A nanobody against a Thiothrix ProQ/FinO family protein

The site on this ProQ/FinO family protein from Thiothrix is a largely helical surface where aliphatic and aromatic side chains lie among lysines, arginines and histidines. A binder has to cover the greasy parts while accommodating their polar and charged neighbours. Every structure and outcome here comes from computation, and none has been measured.

Target sequence: MNGFNVWLNFQPLALGIDKDLFKLVNDEQFPGGSKKVVQKVLKMHTRHGRYLAALVQGGERYQLEGVINGVVSEPERLWAAEKIKARQ

Starting nanobody: QVQLVESGGGLVQAGDSLRLSCAASGRTISRYAMGWFRQALGKEREFVAVISSSGDMTYYTDSVKGRFTISRDNAKNTVYLQMNSLKPEDTAVYYCARFDITVSTSNGTPRLYLYWGQGTQVTVSS

Modelled complex:
């Protein structure tokens, strides 16, 4: 049915994704969690080497459902390239 | 789908150390942030620590900073919680969790899931 997972495949995420995730925080499926914990998890995800590589490659940004919403900008590609270098 | 099994809990005295392990099976955890939560008797489950999928970023609740260290070994599909300088207020069932951010297969809407283990009891006597 849906073989594409934007998050698990480290695809570039739509700007404002944090606000979308915050709406889910009070769901029973995240007991003991908070917006702060979600912010940290999102930061960890967007600093992952596979995510940075996807930003360097450029292209579309995706909502979690797979809907295209935005593109990776040149400053963002350069920022990601710098982050990859700093880790080497 | 993924099964998480916590171990290493027990009865210890204040000031002691314990190391908890969380072995994952069925699915790899290498692409997921992993965390520890705890639930004391009569209280809601609370966040303790989270570690990034690569292991290079961590975040802790304030009451455990400097005493607890989360770590992972992706080759062994395992997460650890080193607990030093234990206090009676650390007494709880400790749960390992995998952070899943995905979409529902039934209606395609975003979901924010935690997959839980069964927990391991840590009891710290004064």
């Amino acid at each position: 049915m849906n073989g594409f997972n934007v998050w698990l495949n480290f695809q570039p995420l739509a700007l404002g994704i944090d606000k979308d995730l915050f709406k889910l925080v009070n769901d029973e499926q995240f007991p003991g969690g908070s917006k702060k914990v979600v912010q940290k998890v999102l930061k960890m995800h967007t600093r992952h080497g596979r995510y940075l590589a996807a930003l360097v490659q450029g292209g579309e940004r995706y909502q979690l459902e797979g809907v295209i919403n935005g593109v990776v900008s040149e400053p963002e590609r350069l920022w990601a390239a710098e982050k990859i270098k700093a880790r080497q | 789908q993924v099964q998480l099994v916590e171990s290493g809990g027990g009865l210890v005295q204040a000031g002691d150390s314990l190391r908890l392990s969380c072995a994952a099976s069925g699915r790899t955890i290498s692409r997921y942030a992993m965390g520890w939560f705890r639930q004391a008797l009569g209280k809601e489950r609370e966040f303790v620590a989270v570690i990034s999928s690569s292991g290079d970023m961590t975040y802790y609740t304030d009451s455990v900073k400097g005493r607890f260290t989360i770590s992972r070994d992706n080759a062994k599909n395992t997460v650890y919680l080193q607990m030093n300088s234990l206090k009676p207020e650390d007494t709880a069932v400790y749960y390992c969790a995998r952070f899943d951010i995905t979409v529902s297969t039934s209606n395609g809407t975003p979901r924010l899931y935690l997959y839980w283990g069964q927990g391991t009891q840590v009891t710290v006597s004064s």

Numbering runs sequentially along each chain, without an antibody scheme. Edits are always to the binder, and each round is compared with the baseline, the best design so far.

Round 1. With A33S/F99P, the binder is predicted to grip the target far worse, and no reliable pose emerges. In the baseline, F99 in CDR3 rests against target F30, V37 and V41, while A33 in CDR1 only grazes V41. Proline gives up the aromatic ring and constrains the backbone, a plausible cause, though the serine may contribute.

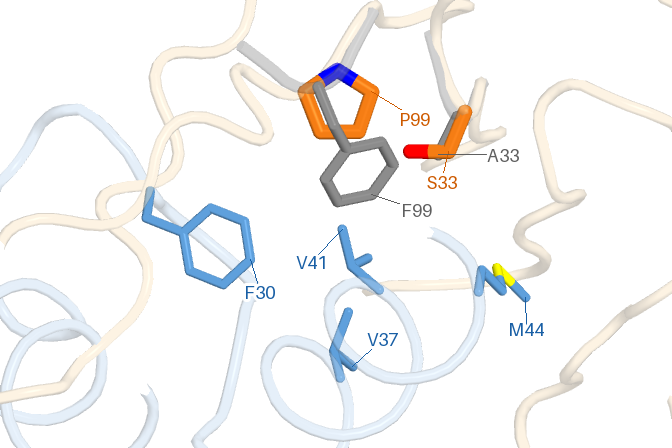
F99P/A33S laid onto the baseline pose near target F30, V37 and V41, with old side chains gray, new ones orange and target residues blue. The close-ups each come from a single predicted structure, whose polar contacts are dashed; the text follows the consensus of the predictions, so the two can differ.

Round 2. Swap in I101E/L114N and the model gives a much weaker binder with no settled pose. Both sites are in CDR3, where I101 meets target W7, L21 and L64, and L114 lies against target F30. Polar groups probably pay a desolvation cost in such greasy surroundings.

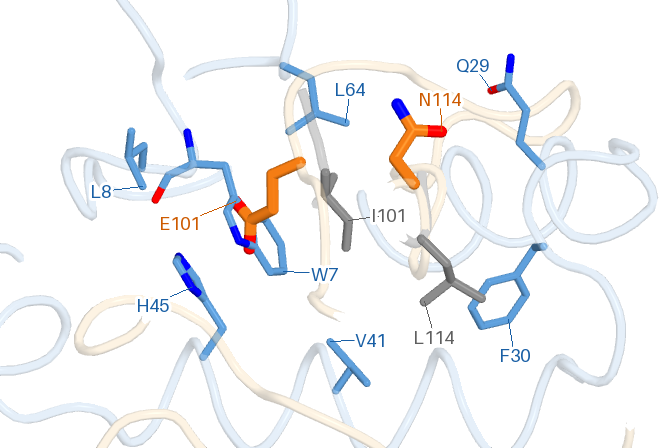
I101E/L114N laid onto the baseline pose near target W7, F30 and L64.

Round 3. Engineered into CDR3, P110N/R111N/L112F loosens predicted binding. F112 trades target L24 for V38 and V41 while keeping F30, and N111 settles against target Q29. N110, however, loses the proline's contacts with target L64 and E65, which may outweigh the ring's added reach.

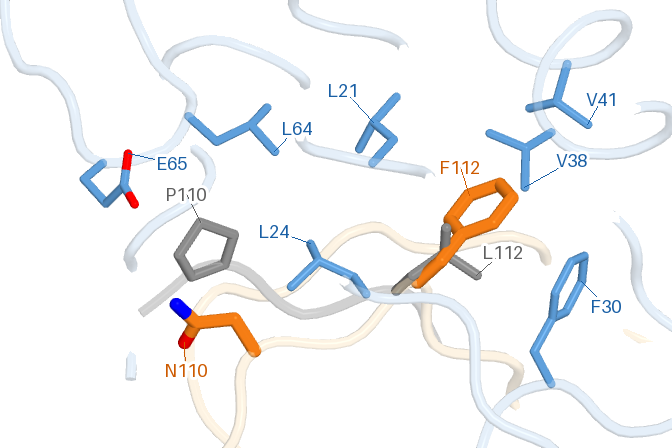
L112F/P110N with target L24, F30, V38, V41, L64 and E65.

Round 4. With Y59Q/P110L/Y113M, the modelled grip is far worse, and the binder finds no dependable placement. Y59 in CDR2 had lain against target K36 and K40, P110 against L24, L64 and E65, and Y113 against Q29. Three contact points change together, so none can be singled out.

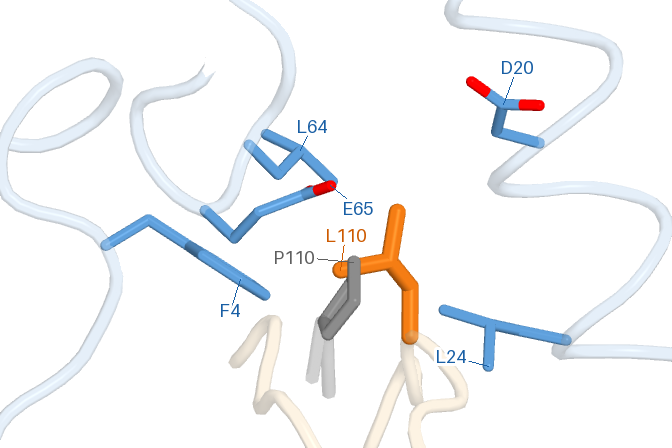
P110L with target L24, L64 and E65.

Round 5. Swap in P110A/L112W and we get a stronger predicted binder, which becomes the baseline. Where leucine touched target L24 and F30, W112 reaches W7, L21, V38, V41 and L42 and hydrogen-bonds to the L21 backbone. A110 keeps only target L64. The indole, a broad nonpolar surface with its own hydrogen-bond donor, looks like the main gain, although alanine may help accommodate it.

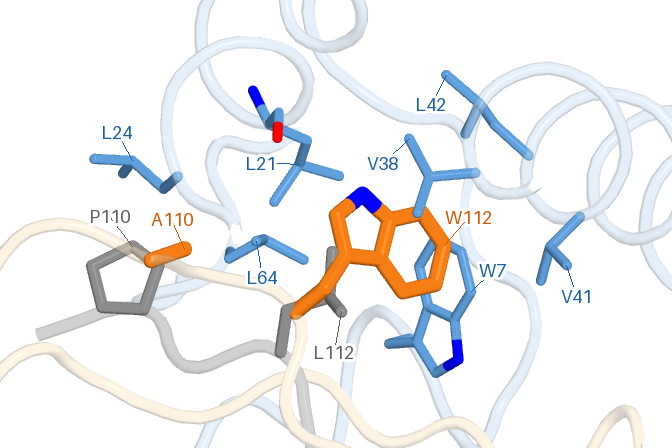
L112W/P110A with target W7, L21, V38, V41, L42 and L64.

Round 6. The R31W/I101T pair weakens computed binding. In CDR1, W31 lies against target F10 and R50 but forfeits the arginine's hydrogen bonds to N9 and the L8 backbone. The smaller T101 keeps target W7 and gains a backbone hydrogen bond to N5, yet loses L21. Either exchange could be the costly one.

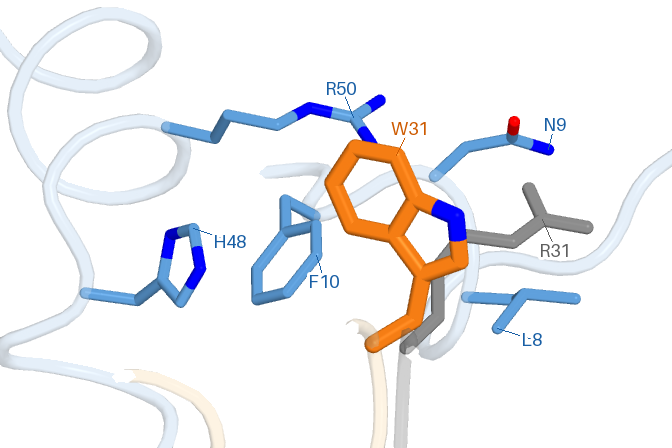
R31W with target L8, N9, F10 and R50.

Round 7. With S52D/I101L/L114F, the predicted grip is worse. L101 actually adds target F4 and L64, while D52 in CDR2 stays on target M44 and F114 on F30. The contacts offer little explanation, though a carboxylate beside methionine may be unfavorable and R31 loses its bond to the target L8 backbone.

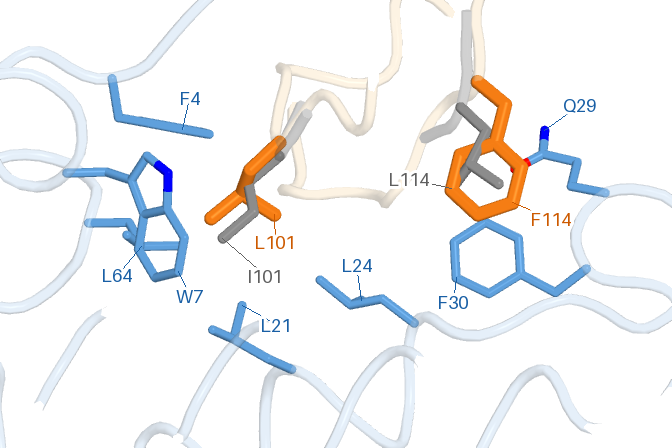
I101L/L114F with target F4, W7, L21, F30 and L64.

Round 8. Swap in Y59G/I101D/L114Q and the prediction is a far weaker binder without a credible pose. Glycine removes the ring that lay on target K40, aspartate brings charge to W7 and L21, and glutamine puts an amide by F30. As in round 2, making binder positions 101 and 114 polar is a likely problem.

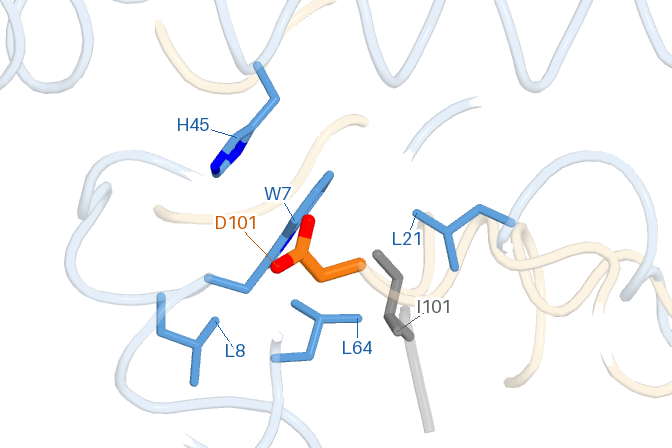
I101D laid onto the baseline pose near target W7, L21 and L64.

Round 9. Built into the baseline, I101L/W112L loosens modelled binding. L112 retreats to target F30, surrendering the tryptophan's hydrophobic contacts and hydrogen bond, while L101 exchanges target L21 for L64. This supports the tryptophan's importance without isolating it.

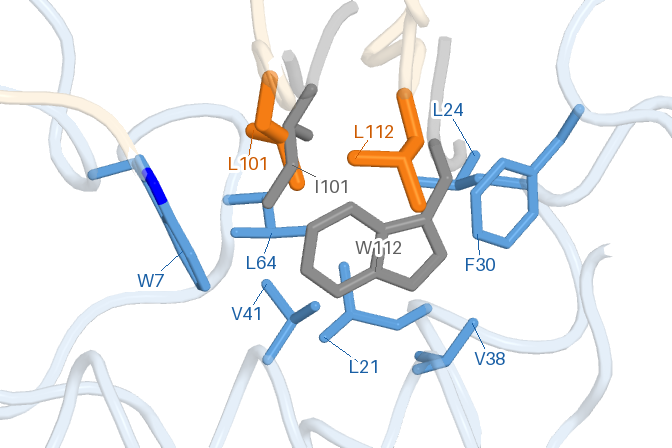
W112L/I101L with target W7, L21, F30, V38, V41 and L64.

Round 10. With F99V alone, the binder is expected to grip far worse. Phenylalanine spanned target F30, V37 and V41, whereas valine just brushes V41. Hydrophobicity is evidently not enough here, and the side chain seems to need the reach to cover this patch.

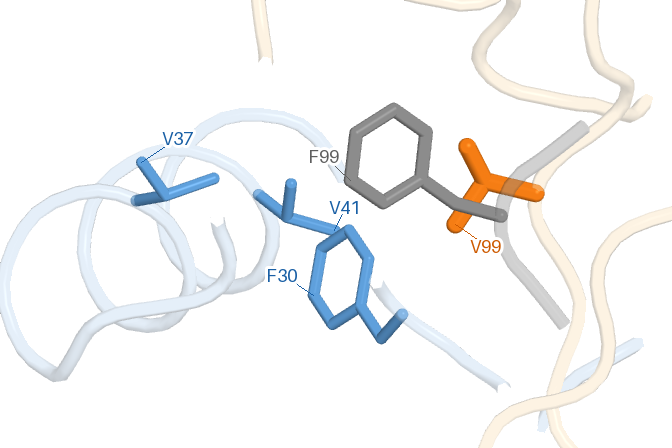
F99V with target F30, V37 and V41.

Round 11. Swap in F99Y/R111N and the binder comes out weaker in the model. Y99 keeps the phenylalanine's partners, but N111 draws back from target L24, and I101 loses target L21. The added hydroxyl may sit poorly on a nonpolar patch, though the asparagine could also be responsible.

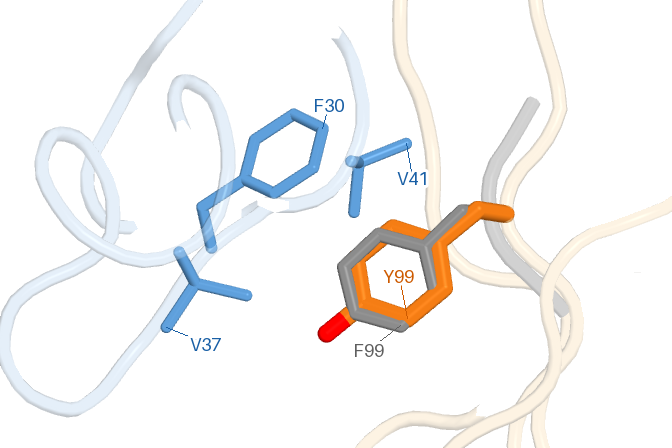
F99Y with target F30, V37 and V41.

Round 12. Introducing F99Y/Y113F/L114F reduces predicted binding. This time Y99 holds only target V41, F113 lets go of target Q29, and F114 stays on F30. Both designs with tyrosine at 99 fall short, which casts suspicion on the hydroxyl, but neither tests it alone.

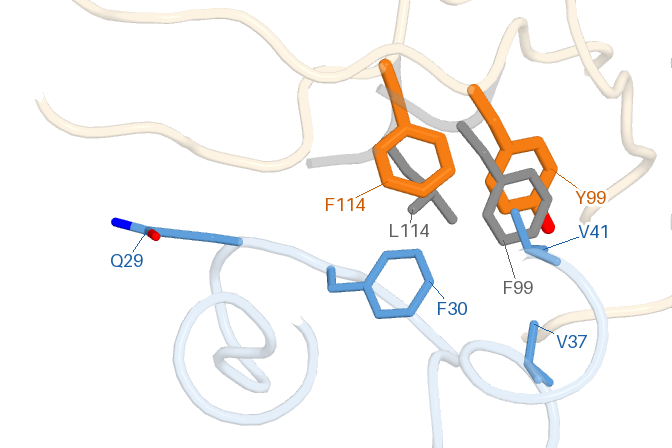
F99Y/L114F with target Q29, F30, V37 and V41.

Round 13. With S53Y/T109V, the computed grip is worse. In CDR2, Y53 trades serine's hydrogen bond to target H48 for one to H45 and spreads over F10, M44 and H48. V109, like the threonine before it, hardly meets the target. The pose shifts, W112 loses target W7 and R31 its bond to the L8 backbone, so the ring may gain contacts at its neighbours' expense.

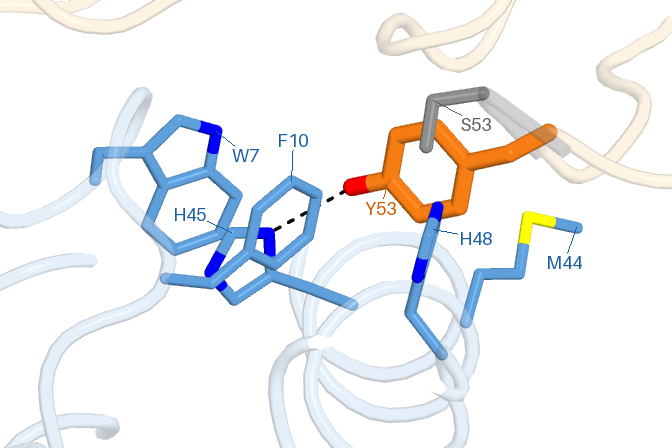
S53Y with target F10, M44, H45 and H48.

Round 14. Swap in V50L and predicted binding stays about level with the baseline, which is retained. This CDR2 leucine adds target K40 and V41 to the valine's M44 contact, but A33 loses V41 and R31 its bond to the target L8 backbone. Gains and losses may simply cancel.

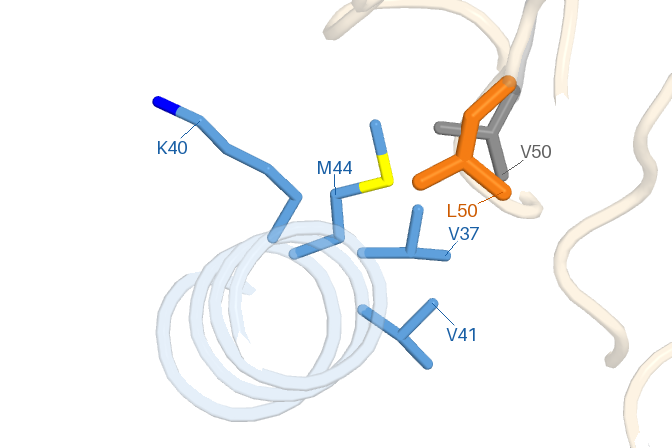
V50L with target K40, V41 and M44.

Round 15. Engineered into the baseline, A33I/Y113R/L114F tightens predicted binding, and all three edits carry forward. I33 extends from target V41 to M44 and H45. R113 has no consistent partner, while F114 keeps target F30 and takes over Q29. The pose shifts, with F99 leaving target V37 and W112 leaving W7. Since L114F also appeared in two weaker designs, isoleucine filling space left by alanine is the more appealing explanation, though it is not tested alone.

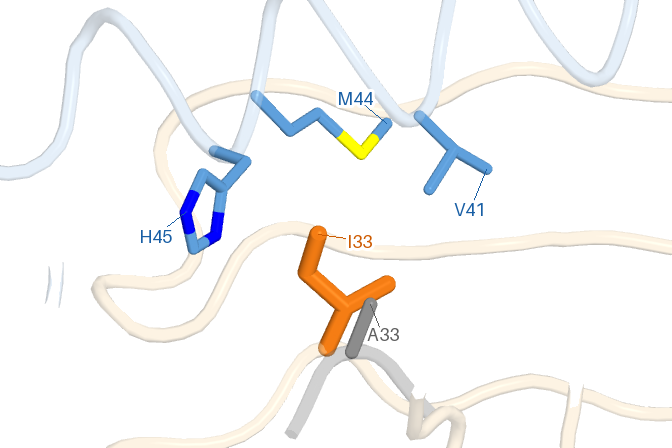
A33I with target V41, M44 and H45.

Round 16. With I51L, the binder grips far worse in the prediction and has no trustworthy pose. I51 in CDR2 scarcely reaches target M44, so the contacts do not explain this. Its branching may help support the loop.

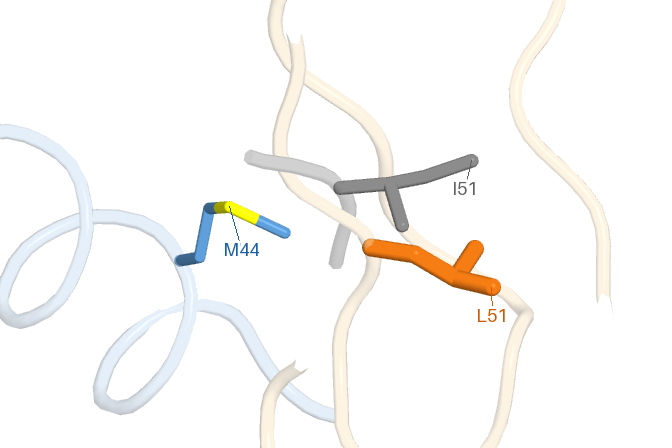
I51L with target M44.

Round 17. Swap in R31N and the model gives a stronger binder, so the edit is kept. In the current pose, R31 sits close to target R50, positive beside positive. Asparagine removes that charge and hydrogen-bonds to target H48, and both effects plausibly help. Tryptophan also removed the charge in round 6, but it made no such bond and came with a second edit.

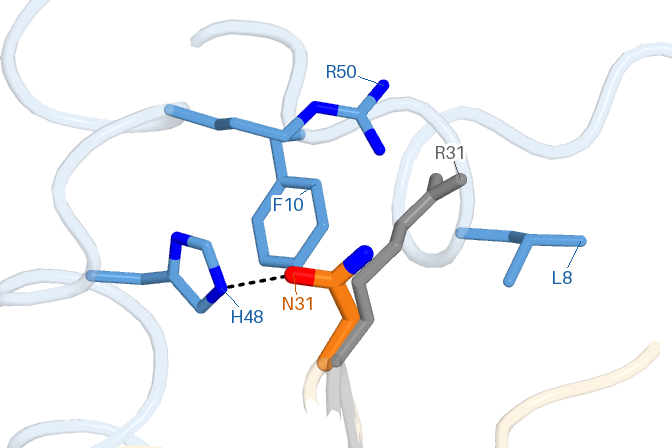
R31N with target H48 and R50.

The best design carries R31N/A33I/P110A/L112W/Y113R/L114F. It is predicted to bind far better than the starting nanobody, with a confidently modelled interface.

Final sequence: QVQLVESGGGLVQAGDSLRLSCAASGRTISNYIMGWFRQALGKEREFVAVISSSGDMTYYTDSVKGRFTISRDNAKNTVYLQMNSLKPEDTAVYYCARFDITVSTSNGTARWRFYWGQGTQVTVSS

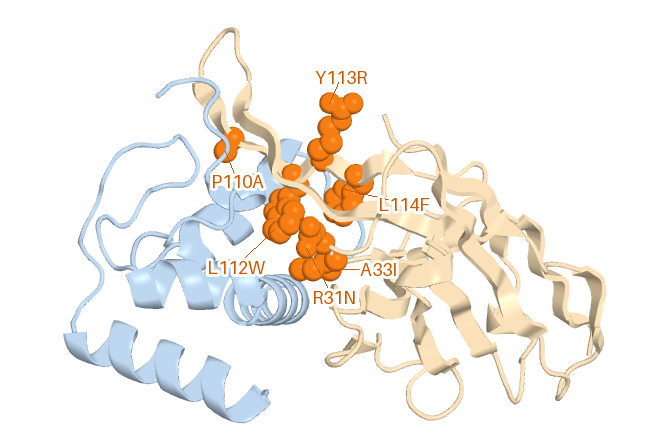
The final complex, with the target pale blue, the binder pale orange and side chains that differ from the start as orange spheres.

The predictions favor a hydrophobic CDR3 fitted closely to this target. They prefer phenylalanine at binder position 99 against target F30 and V41, and isoleucine at 101 against W7 and L21. Tryptophan at 112 covers target L21, L24, V25, F30, V38 and V41 while bonding to the L21 backbone, with a small alanine nearby at 110 and a nonpolar residue at 114 on target F30. In CDR1, they favor isoleucine at 33 against target V41, M44 and H45, and a neutral hydrogen-bonding side chain at 31 facing H48. In CDR2, the favored design keeps I51, serines at 52 and 53, and Y59 along target K36, V37 and K40.

The clearest things to avoid, each tested alone, are shrinking F99, replacing I51 with leucine and placing arginine at 31 beside target R50. Combined edits also argue against polar side chains at binder positions 101 and 114, tyrosine at 99 and a bulky ring at 53. Extra contacts do not by themselves improve predicted binding.